# Swapping side chains on a minibinder for a GntR-type protein

The starting design is a 72-residue, four-helix minibinder, set against an HTH gntR-type domain-containing protein from Paenibacillaceae. Every structure and every effect on binding here is a computer prediction, not a measurement.

Target sequence: MSNLKNVSRNNPVPLYFQVSQIIENEVKAGTFKPGDLFSTEEELQQRFNVSRSTIRKAIDDLKQRGWLIQQVGKGTFVGSYHLSKTKSHLLSLTEELREKGIEPGTKYIHVTTESPSKEVAEQLHYDKEVHVIKRVRTADGVPFVYITQYLPGFFQVKDEEVGESVYKFLERTNGLHLDESIHVVGAAPADKEVAEALQVKEGDPVVTFTRTTFDQNGRTVIYEKGFGKAGVYEYRLKVTR

Starting binder: MERMTFDDMAKVAQYLFYQKEDAERLAALGKLTRSDLSEEEKIEEIMSLLREAFEEEGEEEEFEKLKKYLGV

Predicted complex (target, then binder):
Amino acid sequence: MSNLKNVSRNNPVPLYFQVSQIIENEVKAGTFKPGDLFSTEEELQQRFNVSRSTIRKAIDDLKQRGWLIQQVGKGTFVGSYHLSKTKSHLLSLTEELREKGIEPGTKYIHVTTESPSKEVAEQLHYDKEVHVIKRVRTADGVPFVYITQYLPGFFQVKDEEVGESVYKFLERTNGLHLDESIHVVGAAPADKEVAEALQVKEGDPVVTFTRTTFDQNGRTVIYEKGFGKAGVYEYRLKVTR
Amino acid sequence: MERMTFDDMAKVAQYLFYQKEDAERLAALGKLTRSDLSEEEKIEEIMSLLREAFEEEGEEEEFEKLKKYLGV
Repeated sequence: MSNLKNVSRNNPVPLYFQVSQIIENEVKAGTFKPGDLFSTEEELQQRFNVSRSTIRKAIDDLKQRGWLIQQVGKGTFVGSYHLSKTKSHLLSLTEELREKGIEPGTKYIHVTTESPSKEVAEQLHYDKEVHVIKRVRTADGVPFVYITQYLPGFFQVKDEEVGESVYKFLERTNGLHLDESIHVVGAAPADKEVAEALQVKEGDPVVTFTRTTFDQNGRTVIYEKGFGKAGVYEYRLKVTR
Repeated sequence: MERMTFDDMAKVAQYLFYQKEDAERLAALGKLTRSDLSEEEKIEEIMSLLREAFEEEGEEEEFEKLKKYLGV
């Protein structure tokens, strides 16, 4: 049973983080079942005796990390992403391609540092300069993924050392263990930049994805936005019942 | 207040080191979390990491408040 059932004031840990941690631990302990309608903001304000803005911030954090899901017009629900027995793991594209006998590669790597967009800053919970890693991955020399990866600028990142996997690089050089991620997959027509990167026609269908990756302690470390060439990029899951 | 588990303390420490942009202590925390040390040994080490981080910034009073929050 968690020792954190209510917030404690007069310490350097923000109230919204405390609320978020308490709720996360309650979901993990099975206090709430996936798909249950979660408490209202008003109920949470009364429970924790904190401001509405604190509760909204905590809920936003929990939603970003997949513990809660908001459905427009229906409310906020306990998410199922962390409670399913999905056999997904952080996939190294390199490892997957080699298992299929396909030679993986990278067309280019471009590493810059810049101020993040509002979206990137919100996803990373970090509004100072970020590293931006752009790469085009290849399968037997043919482009199939165009990806942009964002991480906080205080991490040590060097172009020549990133290699084929930013995940392995960070784990090797920055002491991180990148256990969990949230993937959002969709589809869209390729714009000009994507079409050039993937060697397809502007307007051709592409797979879209975002990926938010957490370290071993649940803090967001990497936010990724990418495009996969239709018919080549496969997103496969093994689900057990 | 009861003492937190190491896992809960690690989440707090990760948040604080991230806010301090302390890449070296984030790395040390990661190694500590994956180590085969006992729960008590891990708690001793994480408190040492936290103390060092706060003392380097002259925040000794804030560290004492943190200890109370963690239940140490």

The binder's first helix supplies much of the interface. Its Asp8 and Lys11 meet a target helix, Tyr15 rests on target Pro14, Phe17 and Arg219, and Tyr18 lies against target Phe154 and Arg219. Leu26, on the binder's second helix, also touches target Phe154. The other two helices bring binder Phe54, Lys65, Leu66 and Tyr69 to the loop around target Pro12.

Each mutant is built on the best design so far, the parent sequence, and compared with it.

## R34F and Y69S

All told, this mutant is predicted to bind more weakly. Tyr69 spreads over target Ser8, Asn11, Val13 and Gln18, whereas serine reaches only Asn11. On helix 2, Phe34 finds target Glu171 and Arg172, where arginine had no lasting partner. Losing the broad tyrosine ring may outweigh that gain, and neither swap is kept.

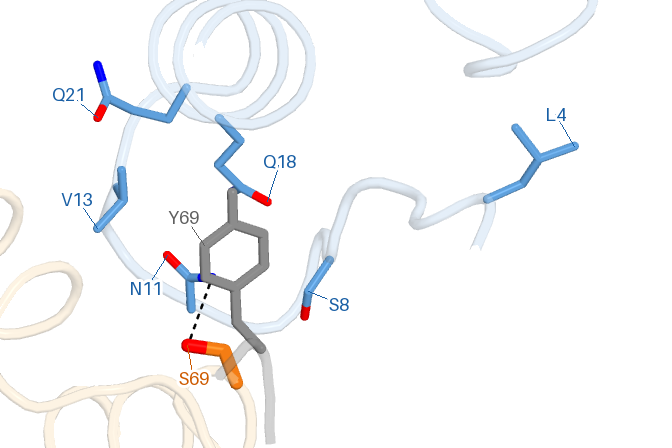
Y69S near target Ser8, Asn11, Val13 and Gln18, with the old side chain gray, the new one orange and target residues blue. The close-ups each come from a single predicted structure, whose polar contacts are dashed; the description keeps to bonds found in a majority of the models.

## L26Q and F54H

If these swaps are introduced, the forecast is impaired binding. Leu26 normally covers target Phe154, and Phe54 covers target Pro12. More polar side chains plausibly suit these greasy surfaces less well, but the mutant cannot be placed reliably, so its contacts are unknown. The parent sequence stays.

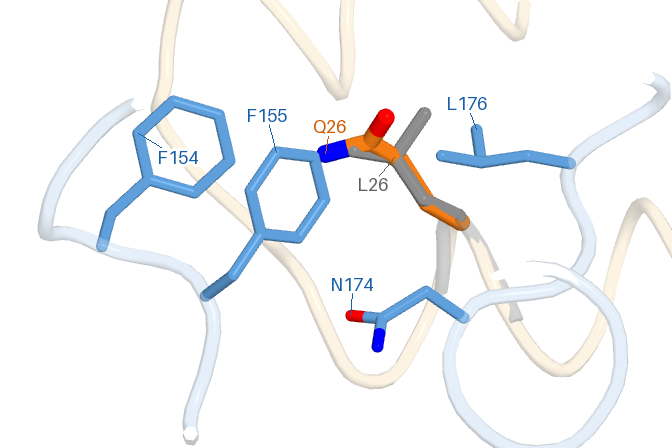
L26Q beside target Phe154, Phe155 and Leu176.

## E21R and L26Y

As a variant of the parent sequence, this one is modelled as about equally effective. Tyr26 keeps target Phe154, adds Phe155 and hydrogen-bonds to Asp215. In the binder's preceding loop, however, Arg21 turns a salt bridge with target Lys128 into a meeting of positive charges. The effects may cancel, and neither swap is adopted.

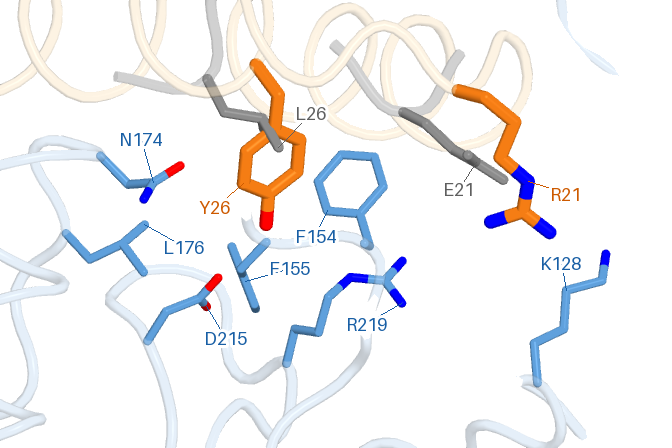
L26Y and E21R with target Lys128, Phe154, Phe155 and Asp215.

## K11L, Y18K and Y69I

This mutant is computed to be a far worse binder and is dropped. It gives up Lys11's salt bridge to target Glu24, Tyr18's ring against target Phe154 and Arg219, and Tyr69's ring on the target loop. With no trustworthy pose and three sites changed at once, the blame cannot be assigned.

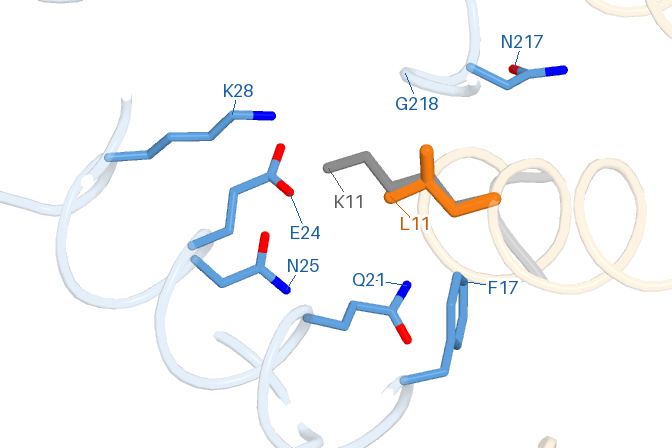
K11L, laid onto the earlier design's pose, near target Glu24 and Lys28.

## M1S and D7E

From what the model says, this pair likely enhances binding. Asp7 on helix 1 has no stable partner, but glutamate, one carbon longer, forms a salt bridge with target Lys28. Binder position 1 stays disengaged, so the bridge is the likelier explanation, though it is not tested alone. Both swaps enter the parent sequence.

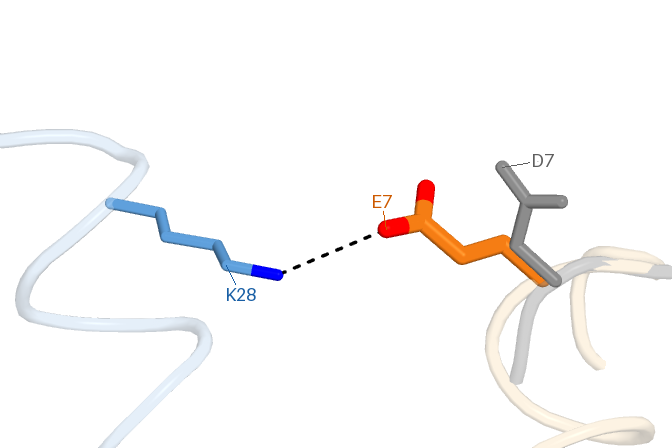
D7E beside target Lys28.

## L26I

The L26I mutant is expected to bind more avidly than the parent sequence, and it is carried forward. Leucine and isoleucine both lean on target Phe154, so the contacts alone do not explain the gain. Branching closer to the backbone may fit that ring better.

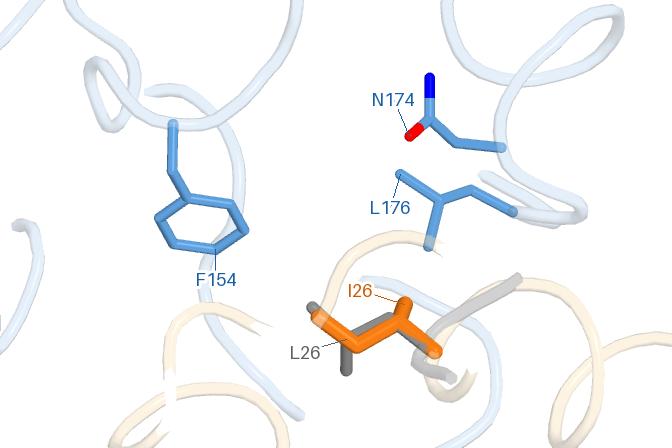
L26I with target Phe154, Asn174 and Leu176.

## D8S and Y18V

Taken together, these swaps weaken predicted binding. Ser8 loses aspartate's hydrogen bonds to target Gln21 and Asn25. Tyr18 spans target Pro152, Phe154, Phe155 and Arg219 and bonds to the Thr220 backbone, while valine keeps only Phe154. Either shortened side chain could be responsible, and both are discarded.

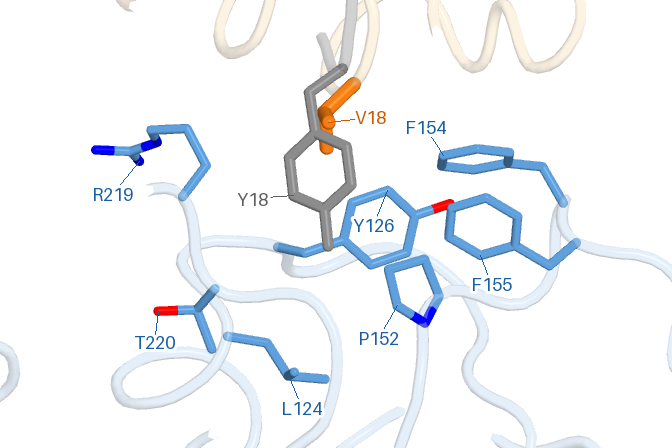
Y18V among target Pro152, Phe154, Phe155 and Arg219.

## D8N, Q14S and T33Q

With these swaps introduced, the computed verdict is improvement. Thr33 on helix 2 only grazes target Gln216 and Asn217, while the longer glutamine hydrogen-bonds to both. On helix 1, Ser14 gives up glutamine's bond to target Asp215, and binder Tyr18 takes over that partner, perhaps because serine leaves it room. Asn8 retains just a light touch on target Asn25. No single swap can claim the credit, and all three are kept.

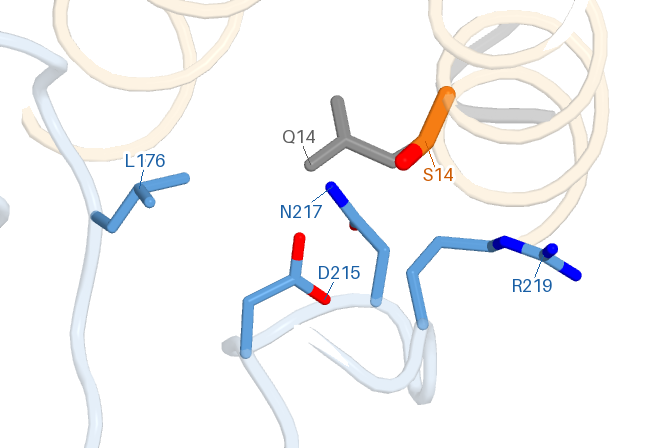
Q14S near target Asp215, Asn217 and Arg219.

## Y18F, A23I and E62Y

Against the parent sequence, this mutant is a weaker predicted binder. Phe18 preserves the ring packing but lacks the hydroxyl that bonds to target Asp215, a plausible cause. Ile23 on helix 2 settles against target Phe154, and Tyr62 on helix 4 skims target Pro12 much as glutamate does. None is retained.

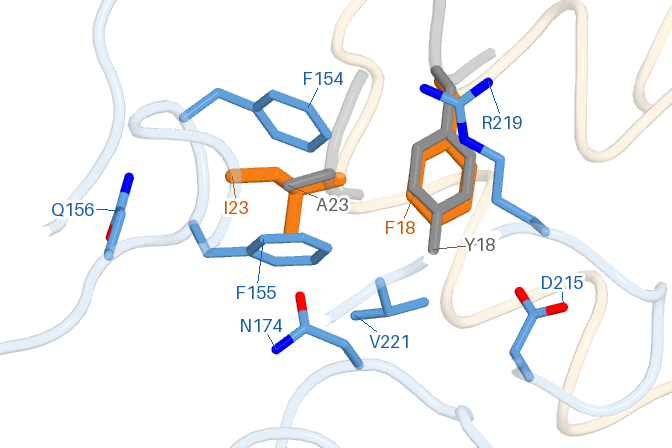
Y18F and A23I with target Phe154, Phe155 and Asp215.

## E2K, Y18L and I26L

The prediction here is a far worse binder, so the parent sequence stands. Leu18 holds target Phe154 but loses tyrosine's contacts with target Phe155, Asp215 and Arg219. I26L undoes an earlier gain, and Lys2 loses a faint contact with the target's N-terminus. The changes at binder positions 18 and 26 probably compound each other.

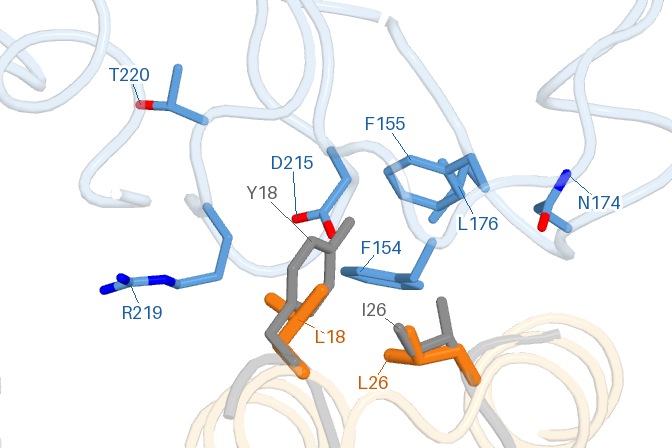
Y18L and I26L with target Phe154, Phe155, Asp215 and Arg219.

## A23P and A27S

According to the model, this pair likely diminishes binding. Pro23 meets target Phe154 more fully than alanine does, and Ser27 keeps alanine's contact with target Asn174, so the local contacts explain little. Proline may disturb helix 2, and binder Tyr15 does lose target Arg219. Both alanines stay.

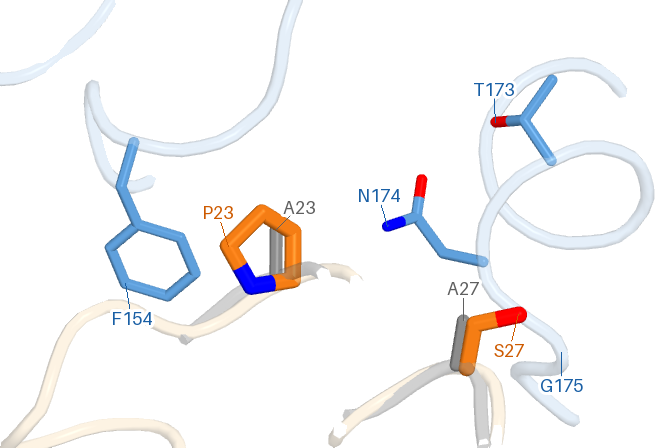
A27S and A23P near target Phe154, Asn174 and Gly175.

## F6L and G30T

This mutant should, by prediction, hold the target more tightly than the parent sequence. Gly30 on helix 2 hardly reaches the target, whereas threonine nestles against target Leu176 and His177 and hydrogen-bonds to Gln216. Its methyl and hydroxyl seem well matched to this partly polar loop. Binder position 6 makes no lasting contact either way, though an indirect contribution is possible. Both swaps go forward.

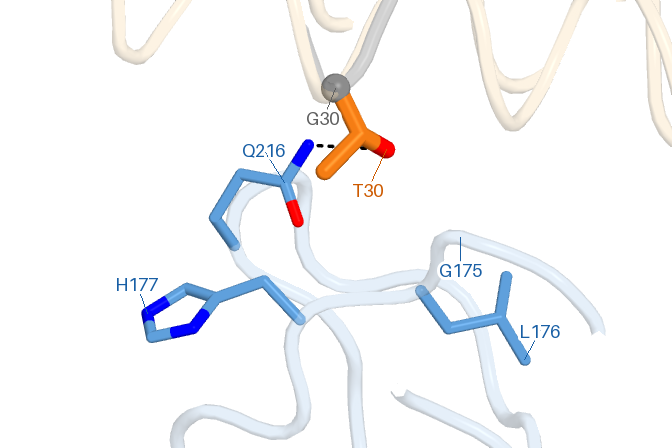
G30T against target Leu176, His177 and Gln216.

## R3V and I26K

Overall, this mutant is predicted to bind far more weakly and is set aside. Lys26 gains a salt bridge to target Asp215 and keeps Phe155, but leaves Phe154. Binder Tyr18 meanwhile loses its hold on target Asp215 and Phe155. Placing a charge in this oily patch probably costs more than the bridge repays. Val3 loses only a glancing contact with target Ser2.

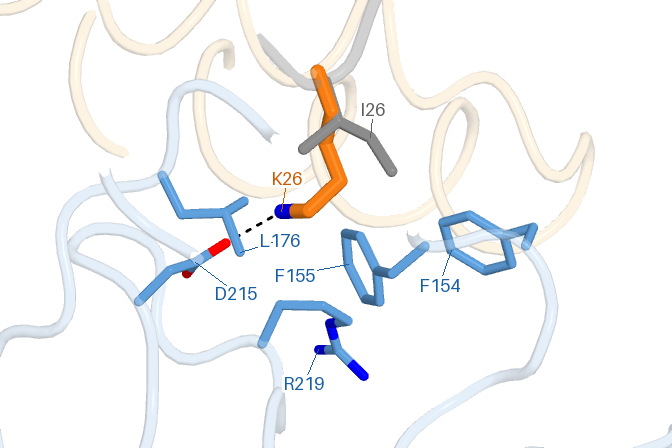
I26K with target Phe154, Phe155 and Asp215.

## E2A and F54Y

If these swaps are made, the expected result is essentially no change. Tyr54 on helix 3 covers target Pro12 as phenylalanine does, with no new bond to the target, and Ala2 sheds only a marginal contact with the target's N-terminus. The parent sequence is unchanged.

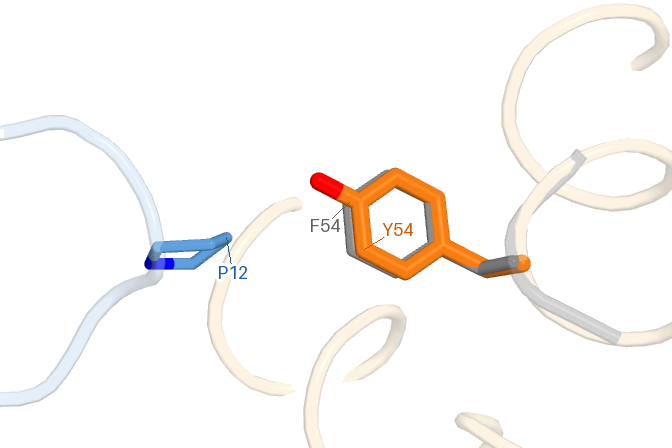
F54Y beside target Pro12.

## S14L and E62L

Compared with the parent sequence, this mutant is modelled as a much weaker binder. Leu14 adds target Arg219 to serine's contact with target Asn217, and Leu62 sits more firmly on target Pro12. Yet binder Tyr15 loses target Tyr16 and Arg219, and binder Tyr18 loses its bond to target Asp215. Bulk at position 14 may displace its neighbours. Neither swap is kept.

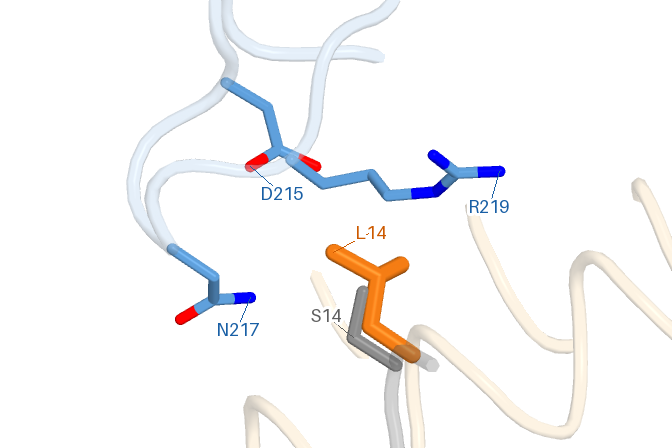
S14L near target Asp215, Asn217 and Arg219.

## M4N

On the computed evidence, M4N is probably a worse binder. Met4, in the binder's opening loop, makes a hydrophobic contact with target Leu4 that the shorter, polar asparagine does not sustain. Binder Tyr18 also loses its bond to target Asp215, for no obvious reason. Methionine stays.

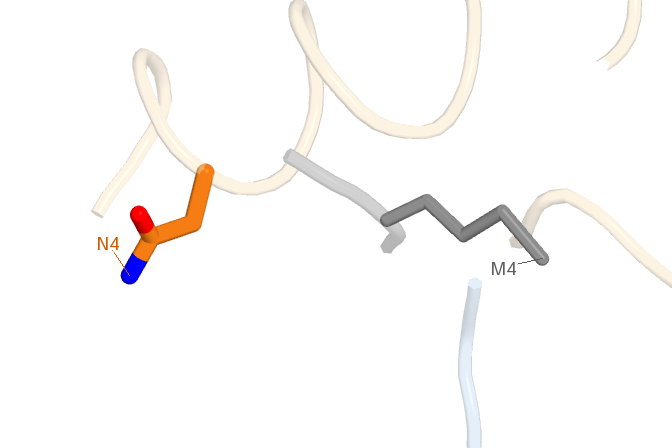
M4N, with the old binder laid onto the new pose and no target residue close enough to draw.

## S14Y, A27Y and R34H

The model suggests that these swaps greatly diminish binding. Tyr14 reaches beyond target Asn217 to Arg219 and Asp215, while binder Tyr15 and Tyr18 lose those respective partners, again suggesting crowding. Tyr27 adds target Asn174 to alanine's contact with Gly175, and His34 touches target His177 without arginine's hydrogen bond. Any of the three could contribute, and all are dropped.

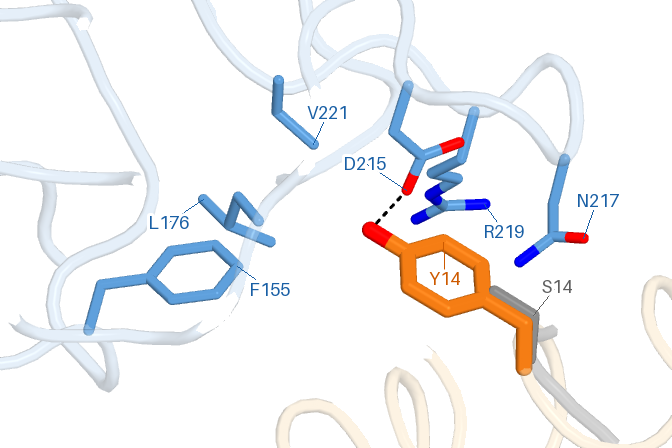
S14Y among target Asp215, Asn217 and Arg219.

## What this target wants

The best design carries M1S, F6L, D7E, D8N, Q14S, L26I, G30T and T33Q. It is predicted to bind far better than the starting design, with a confidently modelled interface.

Final binder: SERMTLENMAKVASYLFYQKEDAERIAALTKLQRSDLSEEEKIEEIMSLLREAFEEEGEEEEFEKLKKYLGV

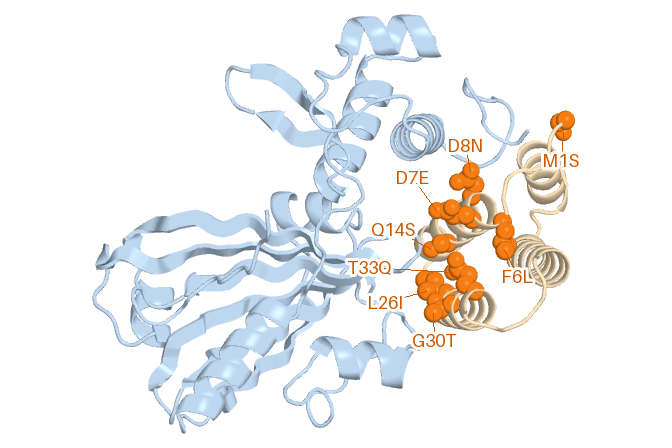
The final complex, with the target pale blue, the binder pale orange and side chains that differ from the start as orange spheres.

The predictions favor hydrophobic cover for target Phe154 and Phe155, supplied by binder Ile26 and Tyr18. Isoleucine beats leucine in a direct comparison, and tyrosine offers both a broad ring and a hydroxyl for target Asp215. A small residue at binder position 14 appears to leave room for that bond and for binder Tyr15 to rest on target Arg219.

Around this centre, the favored designs have polar side chains long enough to reach a partner: Glu7 for target Lys28, and Thr30 and Gln33 for target Gln216, although each arrives alongside other swaps. They retain the salt bridges from binder Lys11 and Glu21 to target Glu24 and Lys128. They also cover the target's N-terminal stretch with binder Met4, Leu66, Tyr69 and either phenylalanine or tyrosine at position 54.

The predictions argue against replacing binder Tyr18, putting leucine or tyrosine at 14, glutamine or lysine at 26, or asparagine at 4. An added contact is no guarantee of progress, especially when it takes a partner away from a well-placed neighbour.